The target is an HTH marR-type domain-containing protein.

Target sequence: MSVMESLRLWREADRALAEASRRYMRLNESDMRAIRMLMQAQKQGQIITPRDIASEVGISSASTTKLIDRLVAAGHLIRAPHPKDQRSICISVTPETAQAARETIGRQHARRFDAAVAMSSDEREVVIRFLTALAEADEPQGDLTAQ

Starting minibinder: SSDEDAKRVKLFQLAFQLFEALEKVLLDPNFSSSDLKKIRDFILILAFNPGITSWDDVEAAMQKVLDGLDTEDAKAELQAVFDEVVAEVNQ

Backbone model:
Amino acid sequence: MSVMESLRLWREADRALAEASRRYMRLNESDMRAIRMLMQAQKQGQIITPRDIASEVGISSASTTKLIDRLVAAGHLIRAPHPKDQRSICISVTPETAQAARETIGRQHARRFDAAVAMSSDEREVVIRFLTALAEADEPQGDLTAQ
Amino acid sequence: SSDEDAKRVKLFQLAFQLFEALEKVLLDPNFSSSDLKKIRDFILILAFNPGITSWDDVEAAMQKVLDGLDTEDAKAELQAVFDEVVAEVNQ
């Protein structure tokens, strides 16, 4: 098996694992973007509205309402009246969803470290050198006349 | 309470960003296989240990992994990763 075939297999496995992780948590990419935004905002004391979610995820207001309804019904999000505008609502993440995401994501990262732990420092340097060379060869400024 | 919920969300944000940032050291030659194993164990503690209930608990765990690294260069590099994450989370 060539190095390039091994890299392709890893990319496919990585995508499959990420998809399986999302299905286990019952979250898609839009759901994850919304949850990440909400967790960041809560650290900063920011109030997030459905309009903020629509802008972040890049979807219509109607699609945002359906996303929020689904995630509230599934126990991932909470709606509450906006403290400064009672016509508005704000959205936050349930503690249970944040915990499940932490466990799933943490396990995935730990498994990546297990692969690195099995390598010597010299072997890791060889991998770095190869991936760096690939990144340089594939740079978007790949104008062959530049250097 | 709502205050306890806010603290739990901030703690989860810290853990999430630490997971992502620690990939910077995954292939870093300054970290031995022993160092990477200690960092992997730290990730599992953050993900699953019920004794991690506060920001102070995370900082204590961060200090413990730093103290266990093989070299001062590795400690300095991991400290810089931790400082960047803490600054980002507190932004």
């Amino acid at each position: 098996m060539s190095v390039m075939e091994s890299l392709r297999l890893w990319r496919e496995a990585d995508r499959a694992l990420a998809e399986a992780s999302r299905r286990y948590m019952r979250l898609n990419e839009s759901d994850m973007r919304a949850i990440r935004m909400l967790m960041q905002a809560q650290k900063q004391g920011q109030i997030i509205t459905p309009r903020d979610i629509a802008s972040e995820v890049g979807i219509s207001s109607a699609s945002t309402t359906k996303l929020i309804d689904r995630l509230v019904a599934a126990g991932h999000l909470i709606r509450a009246p906006h403290p400064k505008d009672q016509r508005s609502i704000c959205i936050s993440v349930t503690p249970e969803t944040a915990q499940a995401a932490r466990e799933t994501i943490g396990r995935q990262h730990a498994r990546r470290f297990d692969a690195a732990v099995a390598m010597s420092s010299d072997e890791r340097e060889v991998v770095i050198r190869f991936l760096t060379a690939l990144a340089e060869a594939d740079e978007p400024q790949g104008d062959l006349t530049a250097q | 309470s709502s205050d306890e919920d806010a603290k739990r969300v901030k703690l989860f944000q810290l853990a999430f960003q630490l997971f992502e940032a620690l990939e910077k050291v995954l292939l870093d030659p300054n970290f031995s296989s022993s160092d990477l194993k200690k960092i992997r164990d730290f990730i599992l503690i953050l993900a699953f240990n019920p004794g991690i209930t506060s920001w102070d608990d995370v900082e204590a765990a961060m200090q413990k992994v730093l103290d266990g690294l093989d070299t001062e260069d590795a400690k300095a590099e991991l400290q810089a990763v931790f400082d960047e994450v803490v600054a980002e989370v507190n932004q």

Nothing here has been measured: every structure and every effect on binding is a model's prediction.

What does F19R/N90M do to the starting binder, our first parent sequence? F19, in helix 1, lies against the target's R102, I105, G106 and H109. N90, in helix 4, has no steady target contact.

Result: The pair is computed to be unfavorable and is dropped. The variant cannot be placed reliably on the target. Putting a charge where a ring was packed is the likelier cause, though neither mutation is tested alone.

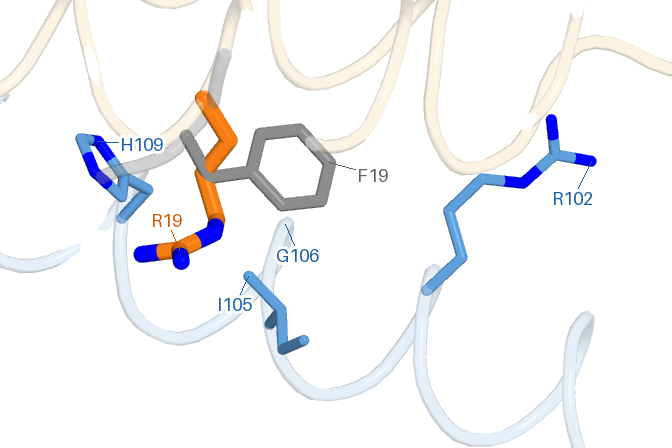
F19R, with the old side chain gray, the new one orange, and target residues R102, I105, G106 and H109 blue. In every panel, a dashed line is a polar contact in that particular model; only those that persist from model to model count as bonds in the text.

What about F19M/L27D? This puts methionine in the same spot and replaces a loop leucine that rests on the target's R124, V127 and I128.

Result: The variant comes out far behind in the prediction, with no dependable binding arrangement. Aspartate probably suits the leucine's greasy patch poorly, and losing the ring may add to the cost.

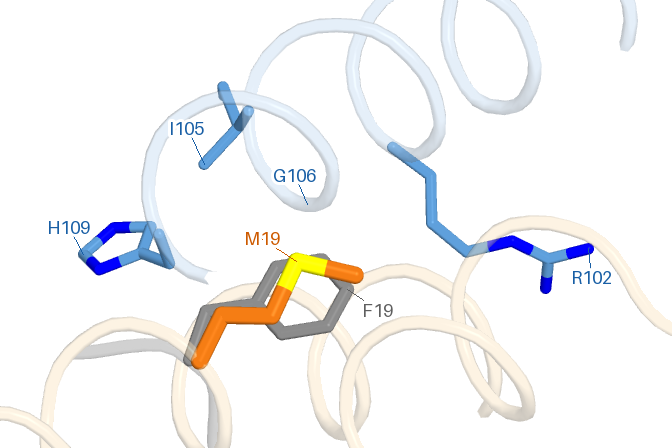
F19M, laid onto the parent's pose, with target residues R102, I105, G106 and H109.

How does R8Y/A15I fare? In helix 1, R8 only grazes target P95, while A15 touches target R102.

Result: It comes out ahead in the prediction and becomes the parent sequence. Y8 meets the target's M32 and R36, and I15 stays on R102. Extra nonpolar surface may help, but the credit cannot be divided between the mutations.

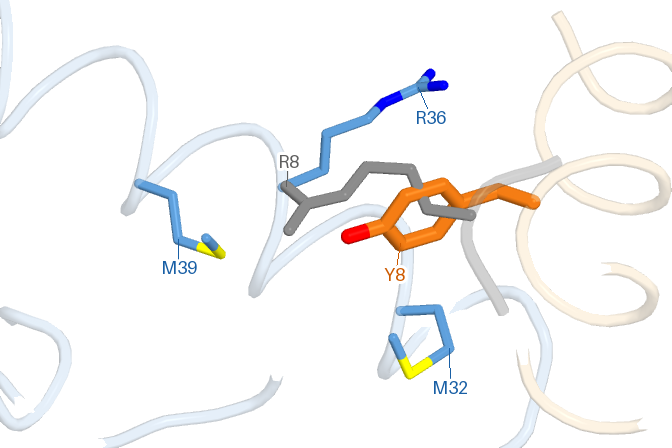
R8Y, with the old binder laid onto the new pose, beside target M32, R36 and M39.

What happens with F19S alone? In this parent, the ring covers the target's I105, G106 and H109.

Result: The mutation is computed to be unfavorable and is not kept. Serine holds on to H109 but loses the other two, suggesting it is too small to cover this stretch of target helix.

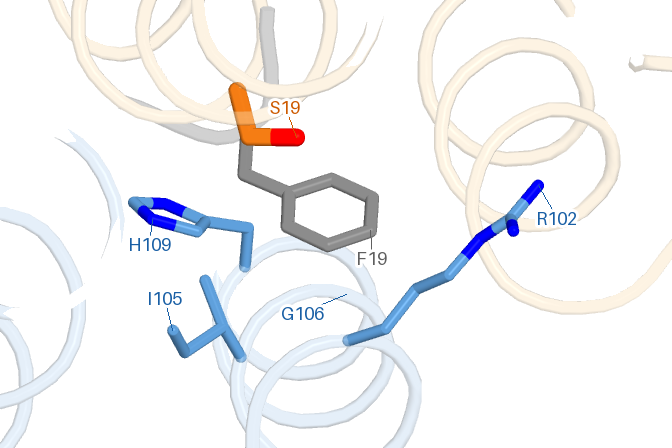
F19S beside target R102, I105, G106 and H109.

How does helix 2 respond to A47P? A47 sits against target G106 and makes a backbone hydrogen bond to target Q99.

Result: Proline comes out behind in the prediction, so alanine stays. P47 has no lasting target contact, and binder F19 loses its contact with target I105 and its hydrogen bond to H109. Proline, rigid and lacking a backbone NH, may distort the helix.

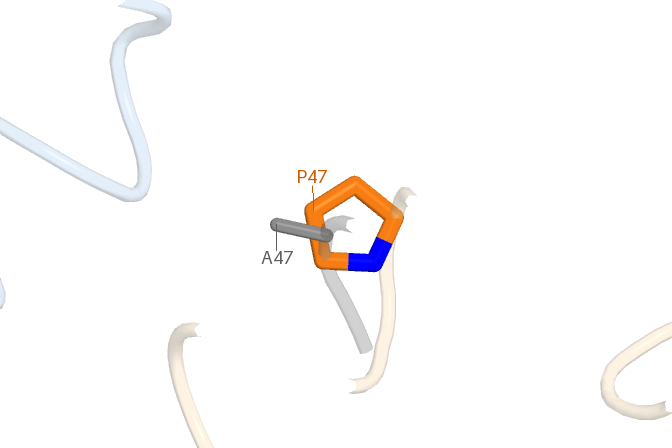
A47P, with the old binder laid onto the new pose.

Where does L27H/S33V land? L27 occupies its patch on target R124, V127 and I128, and S33, in helix 2, hydrogen-bonds to that same arginine.

Result: The pair is computed to be strongly unfavorable and is discarded. H27 reaches only I128, while V33 touches target V117 and has no hydroxyl for hydrogen bonding. Either loss could be responsible.

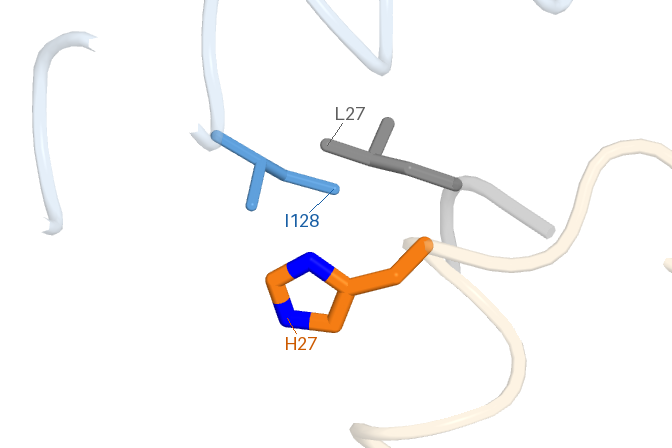
L27H, with the old binder laid onto the new pose, next to target I128.

What comes of F12S/L14N in helix 1? F12 leans on the target's A98 and R102, and L14 has no consistent partner.

Result: This round is computed to be favorable, and both mutations join the parent sequence. S12 hydrogen-bonds to R102 and N14 to target K43, while binder Y8 gains a hydrogen bond to target Q99. Polar groups plausibly suit these charged neighbors, though neither mutation is isolated.

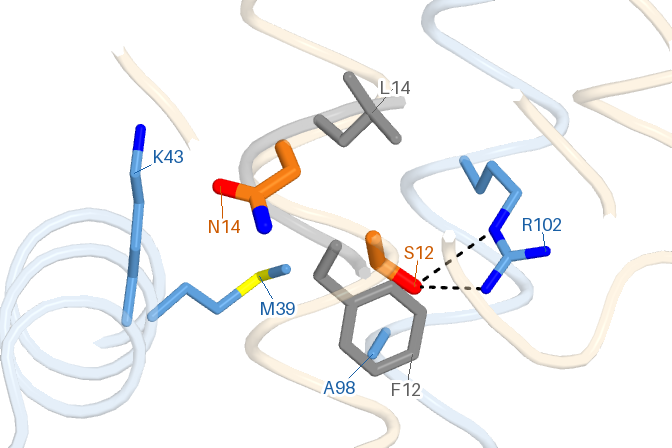
F12S/L14N, with the old binder laid onto the new pose, among target M39, K43, A98 and R102.

And F16I, a turn further along? F16 contacts the target's M39, A101, R102 and I105.

Result: Isoleucine comes out ahead in the prediction and is carried forward. It keeps all but M39, while binder S12 settles against target A98 and R102, and binder F19 regains its backbone hydrogen bond to H109. The smaller side chain may let helix 1 sit more snugly.

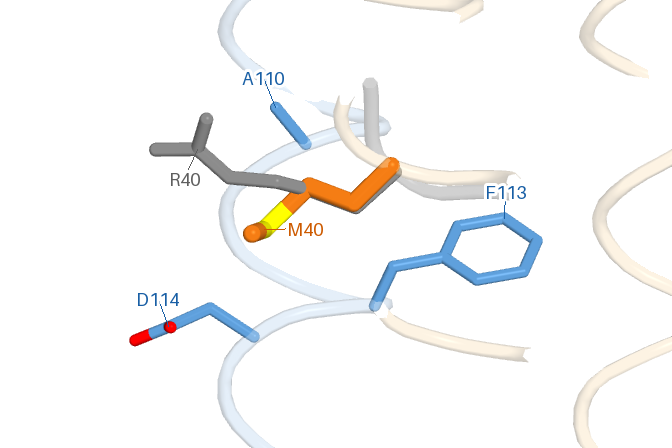
R40M beside target A110, F113 and D114.



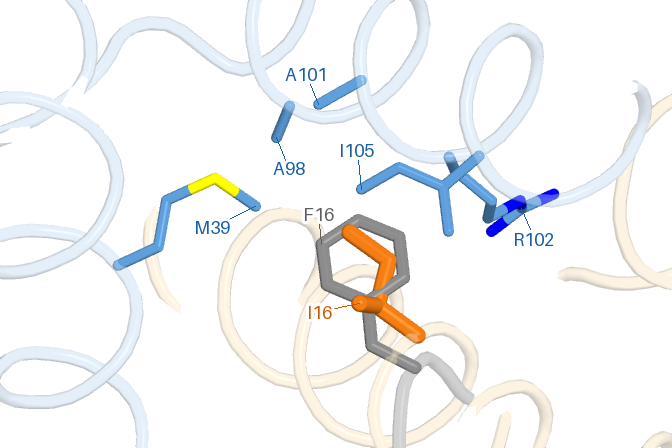
F16I among target M39, A98, A101, R102 and I105.

What does F19T/R40M do, in the round run just before F16I, on the parent that still has F16? F19 covers target I105, G106 and H109. R40, in helix 2, lies along target A110 and F113 and forms a salt bridge with D114.

Result: The pair comes out far behind that parent in the prediction and is dropped. No trustworthy pose emerges, perhaps because both helices lose an anchor at once.

How does S12H/E23S compare with the I16 parent? S12 touches target A98 and R102. E23, also in helix 1, hydrogen-bonds to target H109 and forms a salt bridge with R112.

Result: The prediction is about level, and the parent stays. H12 adds contact with target Q99 and a hydrogen bond to R102, while S23 keeps the H109 bond without the salt bridge. The effects may cancel, or both may be small.

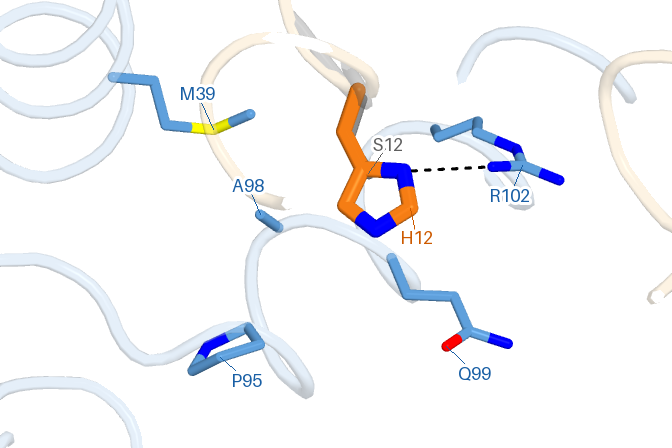
S12H among target M39, P95, A98, Q99 and R102.

What about D5G/S12D? In helix 1, D5 rests on target P95, and S12 on A98 and R102.

Result: The pair is computed to be neutral and is not adopted. G5 hardly reaches P95, while D12 forms a salt bridge with R102 and a hydrogen bond to the backbone of target Q99. Glycine's flexibility could offset those gains.

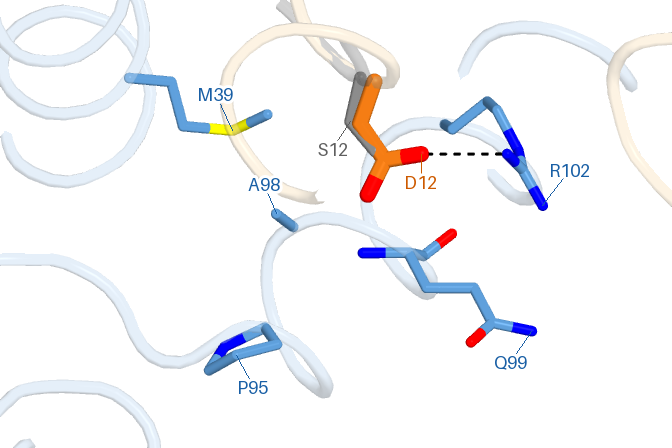
S12D among target M39, P95, A98, Q99 and R102.

What does P29Y do to the loop? P29 touches target S121 and E125, with a backbone hydrogen bond to S121.

Result: It roughly ties in the prediction, so proline remains. Y29 finds no steady partner, but binder N30 picks up hydrogen bonds to target S121 and R124, which may compensate.

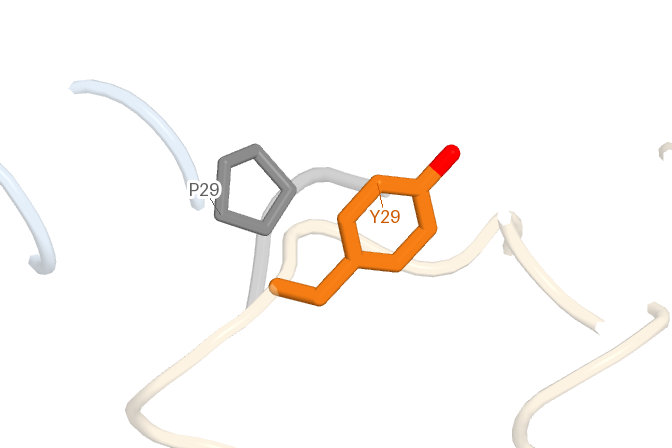
P29Y, with the old binder laid onto the new pose.

How does S12V/L27K turn out? S12 lies by target A98 and R102, and L27 by R124, V127 and I128.

Result: It comes out far behind in the prediction, cannot be positioned with confidence, and is set aside. Since position 12 accepts varied residues, suspicion falls on lysine, which brings a positive charge to a nonpolar patch beside an arginine.

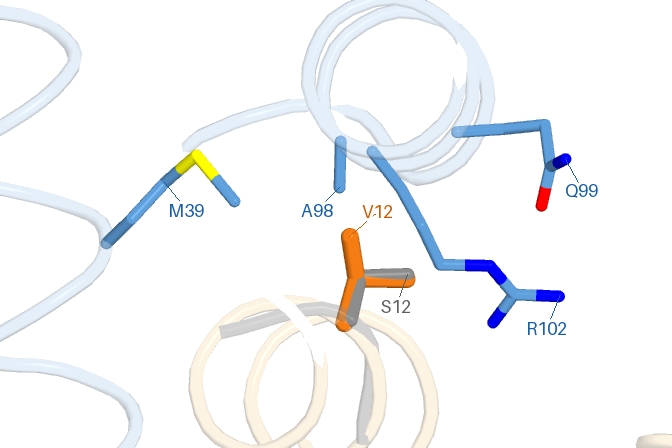
S12V, laid onto the parent's pose, with target M39, A98, Q99 and R102.

And L27F alone? The leucine's target partners are again R124, V127 and I128.

Result: The computed outcome is essentially unchanged, and leucine stays. F27 contacts target M119, R124 and I128, suggesting that hydrophobic character matters more here than exact shape.

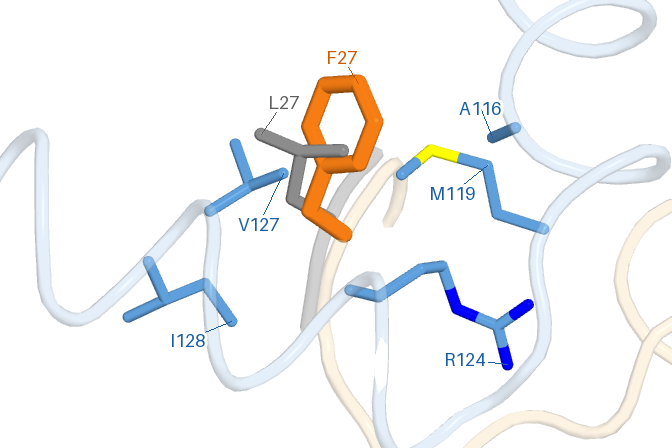
L27F among target A116, M119, R124, V127 and I128.

What does F19Y change? It adds a hydroxyl to the ring covering target I105, G106 and H109.

Result: The variant comes out even in the prediction and is not kept. Y19 retains those contacts and hydrogen-bonds to the backbone of target R102. The ring seems to do most of the work.

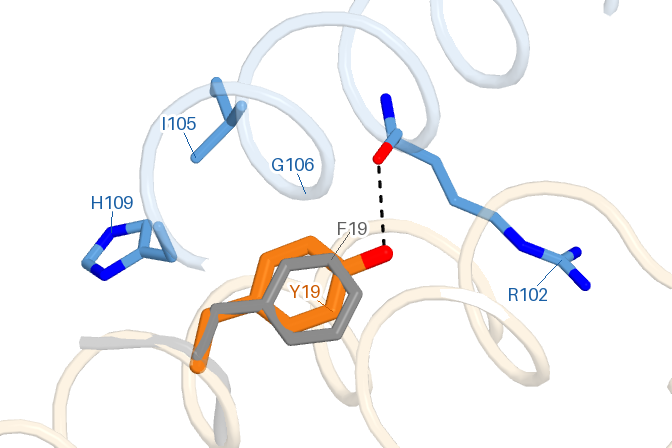
F19Y beside target R102, I105, G106 and H109.

What happens with E23Y? E23 has its hydrogen bond to target H109 and its salt bridge with R112.

Result: The mutation is computed to be about neutral, leaving the parent in place. Y23 simply lies against R112, so the glutamate's polar interactions appear replaceable.

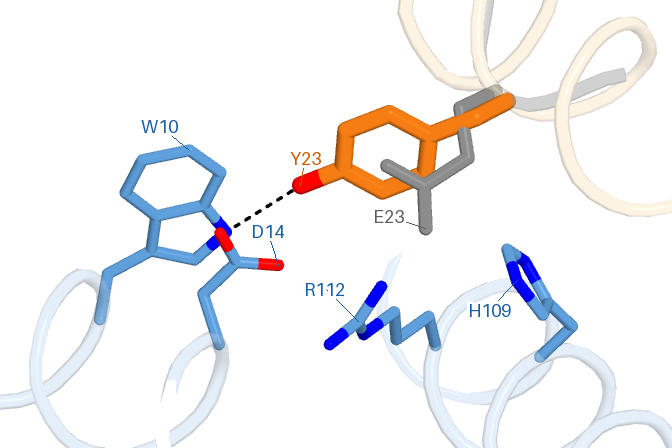
E23Y among target W10, D14, H109 and R112.

The best design overall carries R8Y/F12S/L14N/A15I/F16I. It comes out far ahead of the start in the prediction, with a confidently modelled interface.

Final sequence: SSDEDAKYVKLSQNIIQLFEALEKVLLDPNFSSSDLKKIRDFILILAFNPGITSWDDVEAAMQKVLDGLDTEDAKAELQAVFDEVVAEVNQ

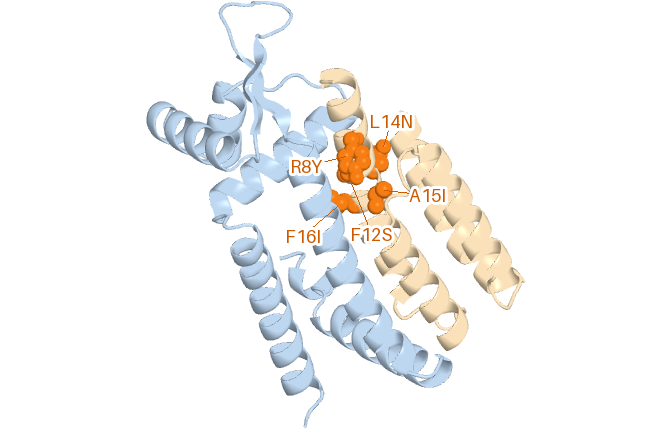
The whole final complex, with the target pale blue, the binder pale orange, and side chains that differ from the start as orange spheres.

So what does this target want? The predictions favor a binder with an aromatic ring at 19 over target I105, G106 and H109, leucine or phenylalanine at 27 near R124 and I128, and isoleucine rather than phenylalanine at 16. In the modelled interface, binder L22, V25, L26, L36, I39 and I43 gather around target F113, while binder R40 pairs with D114 and S33 hydrogen-bonds to the target backbone, though none of these is tested alone.

The predictions also favor tyrosine at 8 together with isoleucine at 15, and polar residues at 12 and 14 facing target R102 and K43. Binder positions 12, 23 and 29 tolerate some variety. They argue against small or charged residues at 19, polar or charged residues at 27 (seen only in paired mutations), and proline at 47.